# Learning a Target's Preferences: A Minibinder against a DUF930 Domain-Containing Protein

The target is a DUF930 domain-containing protein from Hyphomicrobiales.

Target sequence: MRNRELTAVILLSLAVVGTASAETRFERTLKMLMPTDRMAQLCDYTAMTRIRKDERQYRPDRAVANAQVDVKISGNTVEAKGGAFRSRGKWYAMSYTCKTNDDHLSVLSFTYKTGAEIPQEKWAAYGLWQ

Starting design, a minibinder of 70 residues: QEEEEEEEEDDDEQLRNWLENAIDSLMRRIKRRRKRGHHGKGGDEEYIERDIMMLEMIMEMLEDFEEEQQ

In silico complex, binder last:
């Protein structure tokens, strides 16, 4: 059992610098949306990326912030209390609170919860699909 | 550099998902507004027209993204 000294093969640091090109496709797309839509799409994107990062069993590819309840928008804050996300062909309950900057190009704070799988018989009523 | 390559592929997947999600979100909102706007109120119809214009713009962005992947 003398191979333990090889265990530290590659612990490369994350290169933080250069994560942002000049203007990313993401930023270009956001800037073309009306302000409230920009905020909503930014928050949905953030939800999908955070869930993917934090809960590795999920691979979110869709987010619907208002599946069960309309979102509440106050200034730069989006509250999605009855949302859903899709992962691997199934929908799951989701809620979030998302605060953006004034131009709606970045998120200042984001908290969320994931919940139970939404049964297929409820998908139509919530505007969800396959 | 291997981690950077994996992050780039992951970013591309997430951007594609986001563009497609924005398209589906607009299509969903248009469908819901049409159901509510069957009474012909000008406000709802104006919002639907704006939604369609945004949908077209995002579809062009997705097309541009896919061309850059070639």

The complexes described here are computed models, and every statement about how well a design binds is a prediction drawn from them, not a laboratory measurement.

Mutant 1. The first substitution is N17L, in helix 1 of the binder. In the starting design, N17 rests against the target's D61, a strand residue, and makes no other steady contact. Carrying N17L, the binder is predicted to be improved in binding relative to the starting design. L17 still touches D61 but now also lies against Y45 and M48, two residues on a target helix. A likely reason is that leucine offers these largely nonpolar neighbors a better surface than the short, polar asparagine did. N17L is carried forward, and the mutant becomes the working design.

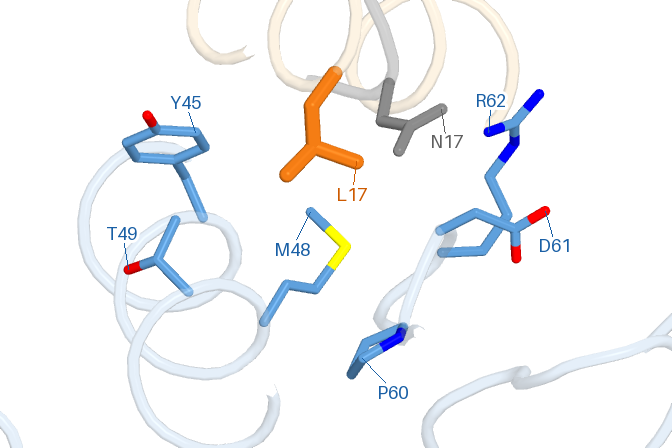
Close-up of N17L, with the old side chain in gray, the new one in orange and target residues, including Y45, M48 and D61, in blue. In every panel, a dashed line is a polar contact in that particular model; a bond that most other predictions lack is treated as absent in the text.

Mutant 2. Two substitutions are made together in helix 1, L19N/A22V. In the working design L19 only grazes the target's T29, and A22 makes equally light contact with Q41. L19N/A22V renders the binder neither more nor less potent at binding the target, according to the prediction. N19 remains at the margin, near R25 and T29, while V22 makes firmer contact with T29 and Q41. Valine's larger nonpolar side chain probably accounts for that added contact, but the pair cannot show whether it offsets a cost from the polar N19. The working design is kept.

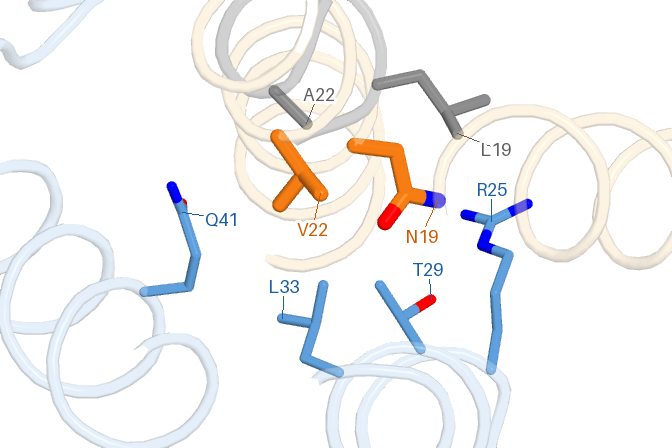
Close-up of L19N and A22V, with the target's R25, T29, L33 and Q41.

Mutant 3. The substitution is E13R, near the start of helix 1. E13 forms a salt bridge with the target's R52, so this change reverses the charge facing an arginine. E13R vs. the working design (predicted binding): a tie. R13 now sits close to R52 with the same charge, an arrangement that would ordinarily be unfavorable. The contacts do not explain why the prediction holds steady; the inference is only that the E13 salt bridge contributes little that the model registers. The working design stays as it was.

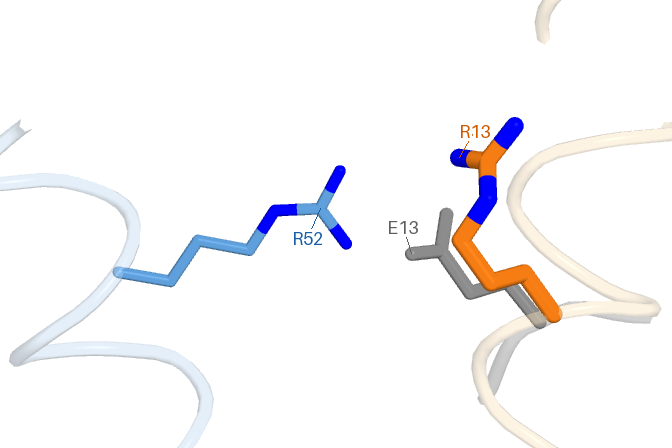
Close-up of E13R, with the target's R52.

Mutant 4. E13K/R28A changes two positions in helix 1. E13 pairs with the target's R52. R28 does much more: it lies against V64 and G127, hydrogen-bonds to N66, and hydrogen-bonds to the backbone of Y126 and G127. Per the model, E13K/R28A probably impairs recognition of the target, and by a large margin. K13 makes no steady contact, and A28 only brushes G127 and W129. Alanine is too small and nonpolar to replace the arginine's hydrogen bonds, which probably matters most here, since reversing the charge at position 13 was tolerated in the previous mutant. The two substitutions were not separated, however, so this remains an inference. The mutant is set aside.

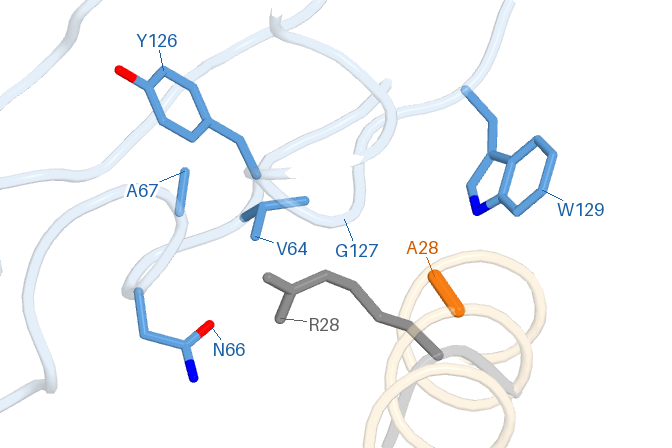
Close-up of R28A, with target residues including V64, N66, Y126, G127 and W129.

Mutant 5. N21R is a single substitution in the middle of helix 1. N21 lies against the target's M48 and R62, and its side chain hydrogen-bonds to the backbone of A63. The effect of N21R on binding is predicted to be negative, and strongly so. R21 still touches M48 and R62 and gains a hydrogen bond to Q41, but the bond to the A63 backbone is gone. Placing a second positive charge beside R62 is a probable further cost. Because nothing else was changed, the predicted loss belongs to this substitution. The working design retains N21.

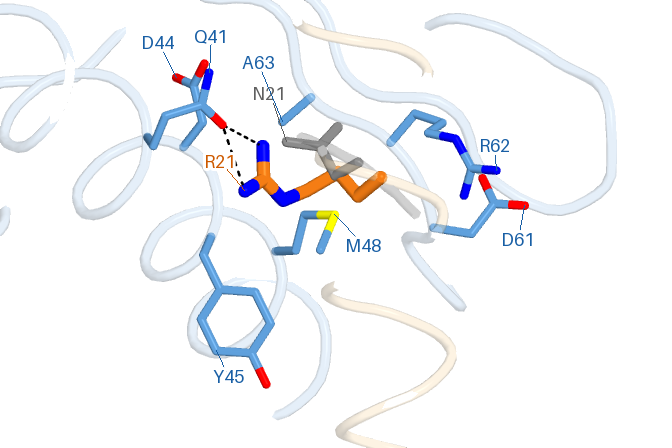
Close-up of N21R, with target residues including Q41, M48, R62 and A63.

Mutant 6. L15Y/R50H pairs a change in helix 1 with one in helix 2. L15 rests against the target's R25, while R50 makes only slight contact with M34. Carrying L15Y/R50H, the binder is predicted to be about unchanged in binding relative to the working design. Y15 keeps the contact with R25 and adds a hydrogen bond to T29, as its hydroxyl group allows; H50 has no steady contact. Elsewhere the binder's D11 gains a salt bridge with R25, while L17 loses its contact with Y45. Gains and losses may cancel, though the contacts do not prove it. Neither substitution is adopted.

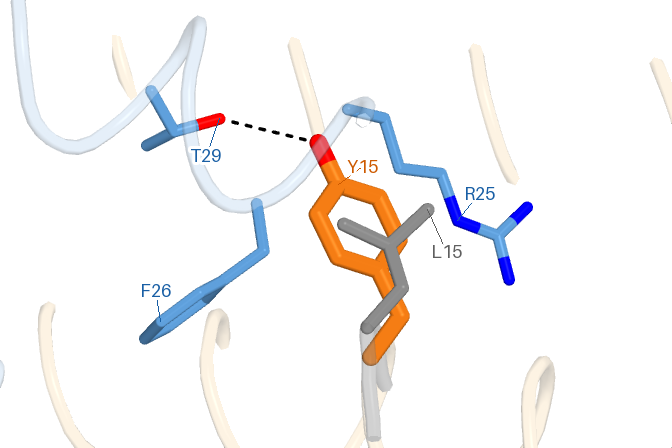
Close-up of L15Y, with the target's R25, F26 and T29.

Mutant 7. D24S replaces a charged residue of helix 1 with a small polar one. D24 forms a salt bridge with the target's R62 and also lies against R62 and W129. D24S is predicted to render the binder neither more nor less potent at binding the target. S24 exchanges the salt bridge for a hydrogen bond to R62 and keeps its contact with W129. The probable lesson is that a polar partner for R62 can suffice here, even without a negative charge. The working design keeps D24.

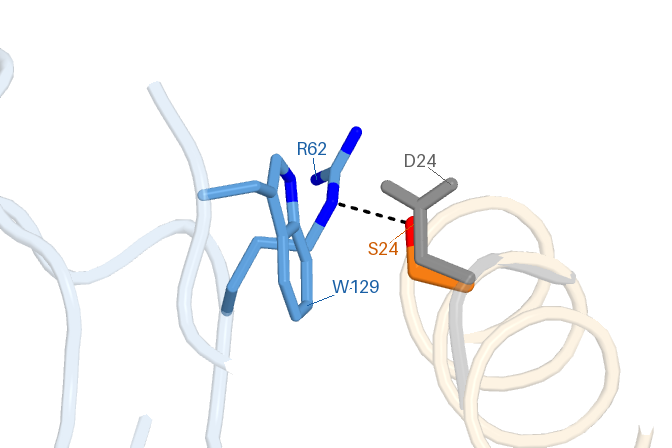
Close-up of D24S, with the target's R62 and W129.

Mutant 8. R50L lies in helix 2, where R50 makes slight contact with the target's M34. R50L vs. the working design (predicted binding): a tie. L50 touches M34 just as lightly. Leucine removes a positive charge and might have suited a methionine neighbor, but with so little contact before or after, there is little for the change in chemistry to act on. R50 remains in the working design.

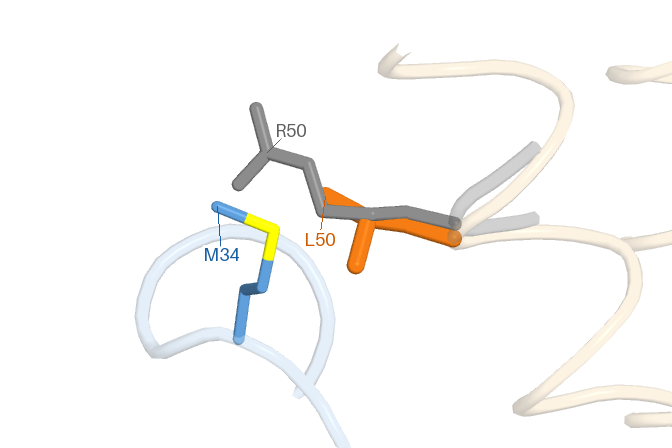
Close-up of R50L, with the target's M34.

Mutant 9. Q14L/A22I introduces two nonpolar side chains into helix 1. In the working design Q14 hydrogen-bonds to the target's Y45, and A22 just reaches Q41. Per the model, Q14L/A22I probably enhances recognition of the target. L14 gives up the hydrogen bond and only skims Y45 and T49, while I22 settles more firmly against Q41. Around them, D10 regains a salt bridge with R52, W18 a hydrogen bond to the Q41 backbone, and L19 a contact with T29; L17, however, moves off Y45 and M48. Greater nonpolar surface may contribute, but the two substitutions arrive together and neither can be credited alone. Both are carried forward, and this mutant becomes the working design.

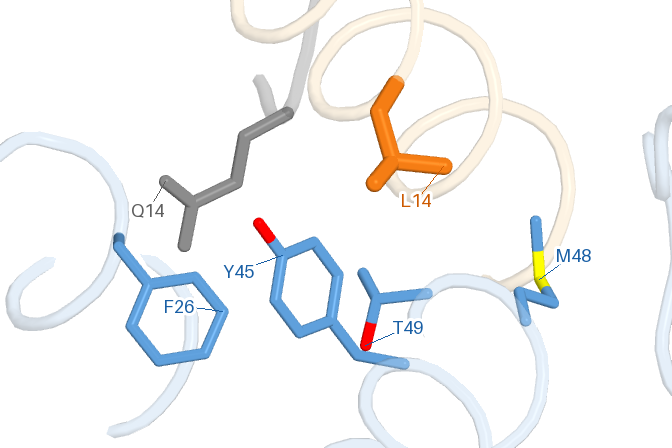
Close-up of Q14L, with the target's F26, Y45, M48 and T49.

Mutant 10. I58M exchanges one nonpolar residue of helix 2 for another. I58 lies against the target's M32 and L33. The effect of I58M on binding is predicted to be neutral. M58 keeps both contacts and adds T29, while M54, nearby in helix 2, loses M34. The likely reason for so little change is that isoleucine and methionine are both nonpolar and of similar size. The working design keeps I58.

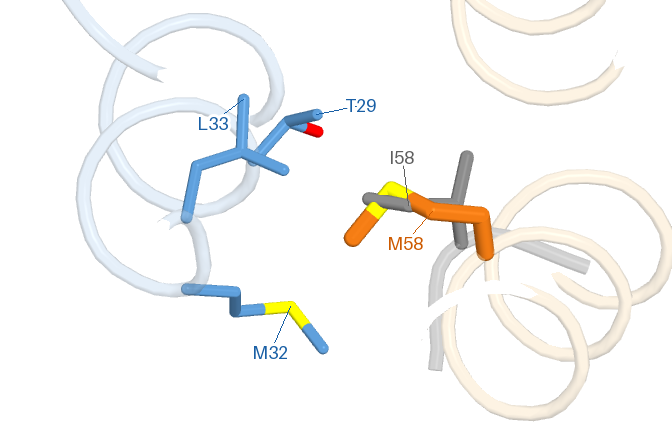
Close-up of I58M, with the target's T29, M32 and L33.

Mutant 11. R50Y puts an aromatic residue at position 50 of helix 2, where R50 still makes only slight contact with the target's M34. Carrying R50Y, the binder is predicted to be about unchanged in binding relative to the working design. Y50 lies against M34 and hydrogen-bonds to its backbone, both new contacts. At the same time M54 loses M34 and I58 loses M32, so the local gain may simply be offset by these losses. The working design stands.

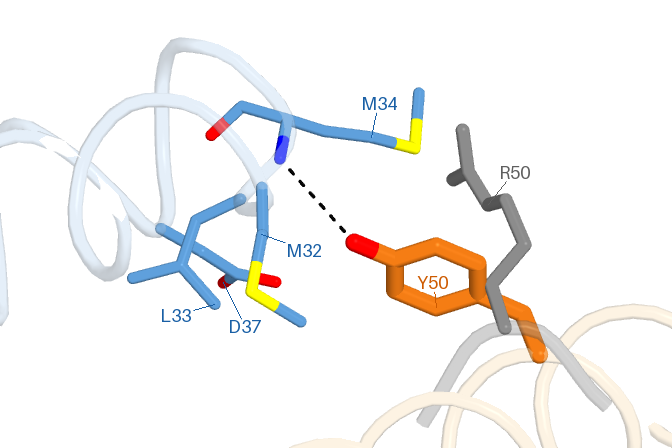
Close-up of R50Y, with the target's M32, L33, M34 and D37.

Mutant 12. I22Q/R28Y changes two residues of helix 1. I22 rests against the target's Q41; R28 touches V64, hydrogen-bonds to N66, and hydrogen-bonds to the backbone of Y126 and G127. I22Q/R28Y is predicted to render the binder far less potent at binding the target. Q22 still touches Q41. Y28 keeps a hydrogen bond to the G127 backbone and lies against G127 and W129, but the bonds to N66 and Y126 are lost. Tyrosine lacks arginine's positive charge and its larger capacity for hydrogen bonding, a probable cause of the decline, although a contribution from Q22 cannot be excluded. Neither substitution is kept.

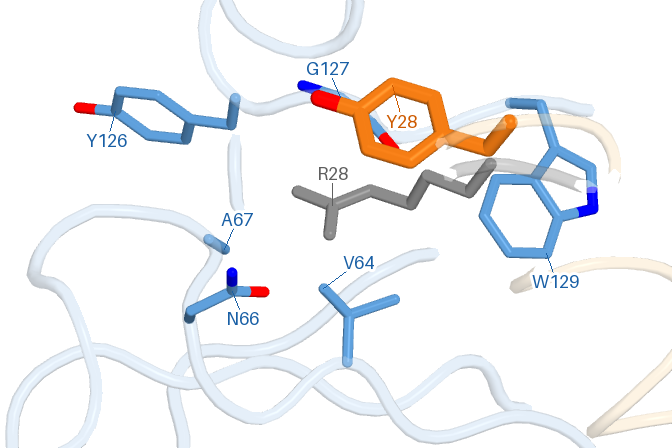
Close-up of R28Y, with target residues including V64, N66, Y126, G127 and W129.

Mutant 13. L15Y/S25F places two aromatic residues in helix 1. L15 lies against the target's R25, and S25 hydrogen-bonds to Q41. L15Y/S25F vs. the working design (predicted binding): a tie. Y15 again keeps R25 and gains a hydrogen bond to T29. F25 cannot form the serine's hydrogen bond but lies against D37 and Q41. R28 also loses its bonds to N66 and the Y126 backbone, so the contacts do not readily explain why the prediction fails to drop. The working design is unchanged.

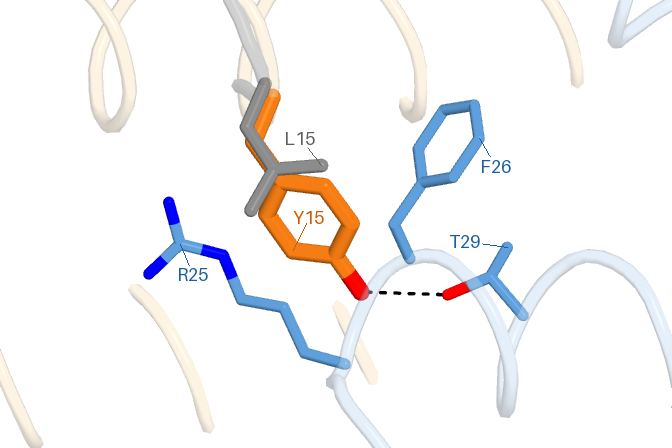
Close-up of L15Y, with the target's R25, F26 and T29.

Mutant 14. L17K/I22V revisits two positions in helix 1. L17 now touches only D61 of the target, and I22 lies against Q41. Per the model, L17K/I22V probably leaves recognition of the target intact. K17 stays against D61 and V22 against Q41. Lysine's charge is opposite to that of D61, and valine is nonpolar like isoleucine, so both replacements are plausibly compatible with their surroundings. The working design retains L17 and I22.

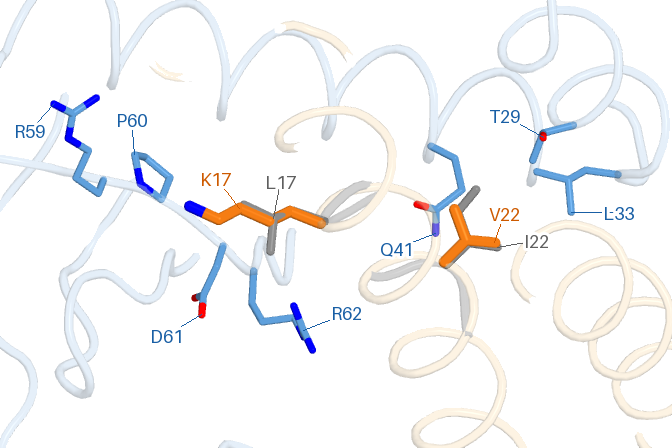
Close-up of L17K and I22V, with target residues including Q41 and D61.

Mutant 15. D11M/I58M joins a change in helix 1 to one in helix 2. D11 has no steady contact with the target, whereas I58 lies against M32 and L33. The effect of D11M/I58M on binding is predicted to be neutral. M11 barely reaches Y45, and M58 again touches T29, M32 and L33. The swap at 58 preserves nonpolar character, and position 11 sits at the margin of the interface, which probably explains the small effect. Neither methionine is adopted.

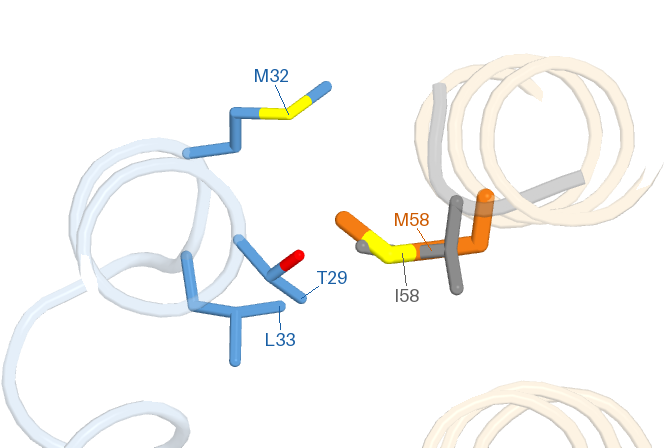
Close-up of I58M, with the target's T29, M32 and L33.

Mutant 16. L17Y/E20W places two large aromatic residues in helix 1. L17 lies against the target's D61, and E20 forms a salt bridge with R62. Carrying L17Y/E20W, the binder is predicted to be about unchanged in binding relative to the working design. Y17 still touches D61. W20 loses the salt bridge but lies against R62, and I58 in helix 2 gives up its contacts with M32 and L33. Broad aromatic contact may compensate for the lost charge pairing, though the combination leaves this unsettled. The working design is retained.

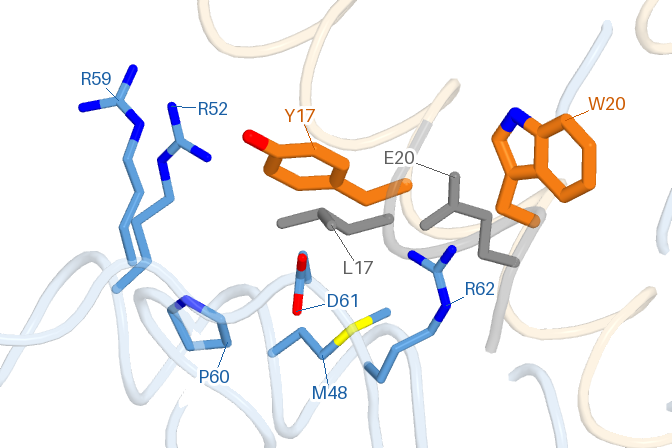
Close-up of L17Y and E20W, with target residues including D61 and R62.

The best design overall is therefore the one that carries N17L, Q14L and A22I.

Final design: QEEEEEEEEDDDELLRLWLENIIDSLMRRIKRRRKRGHHGKGGDEEYIERDIMMLEMIMEMLEDFEEEQQ

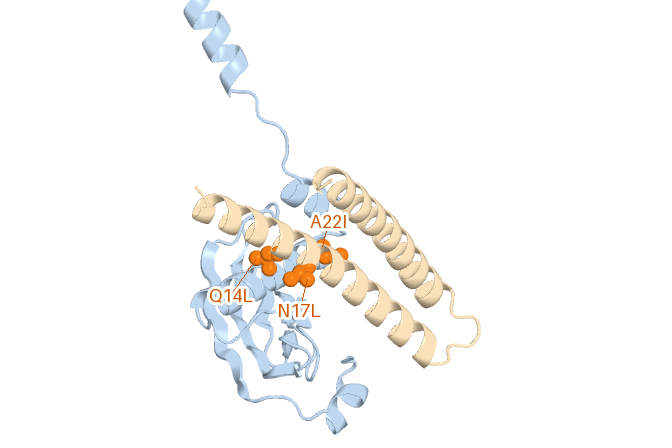
The whole final complex, with the target in pale blue, the binder in pale orange, and the side chains that differ from the start as orange spheres.

What does this target want from a binder? The predictions favor a helix 1 that combines specific polar contacts with nonpolar surface. The clearest polar requirement is at N21, whose side chain bonds to the A63 backbone beside the positively charged R62; arginine there is strongly disfavored. R28 appears similarly important, reaching N66 and the backbone of Y126 and G127. Both mutants that replaced it, with alanine or tyrosine, fared far worse, though each carried a second substitution. A long, positively charged side chain able to form several hydrogen bonds is the safest choice.

At position 17, the predictions favor leucine over asparagine. Lysine and tyrosine held level in combinations, so a larger side chain may matter more than leucine itself. Leucine at 14 and isoleucine at 22 helped as a pair, with their separate shares unknown; valine at 22 also appeared acceptable in combination.

Other positions are more forgiving. A salt bridge from position 13 to R52 seems dispensable, serine can stand in for D24 opposite R62, and methionine can replace I58 against M32 and L33. Position 50 tolerates leucine or tyrosine with no predicted gain. W18, which lies among F26, T29, L30, Q41 and Y45, and R29, which pairs with D37, were never varied; their contacts make them sensible to keep, but their importance is untested.

The predictions thus advise preserving N21 and R28 first, adding nonpolar surface in helix 1 where it meets the target, and not counting a new contact as a gain until its effect on neighboring contacts has been considered.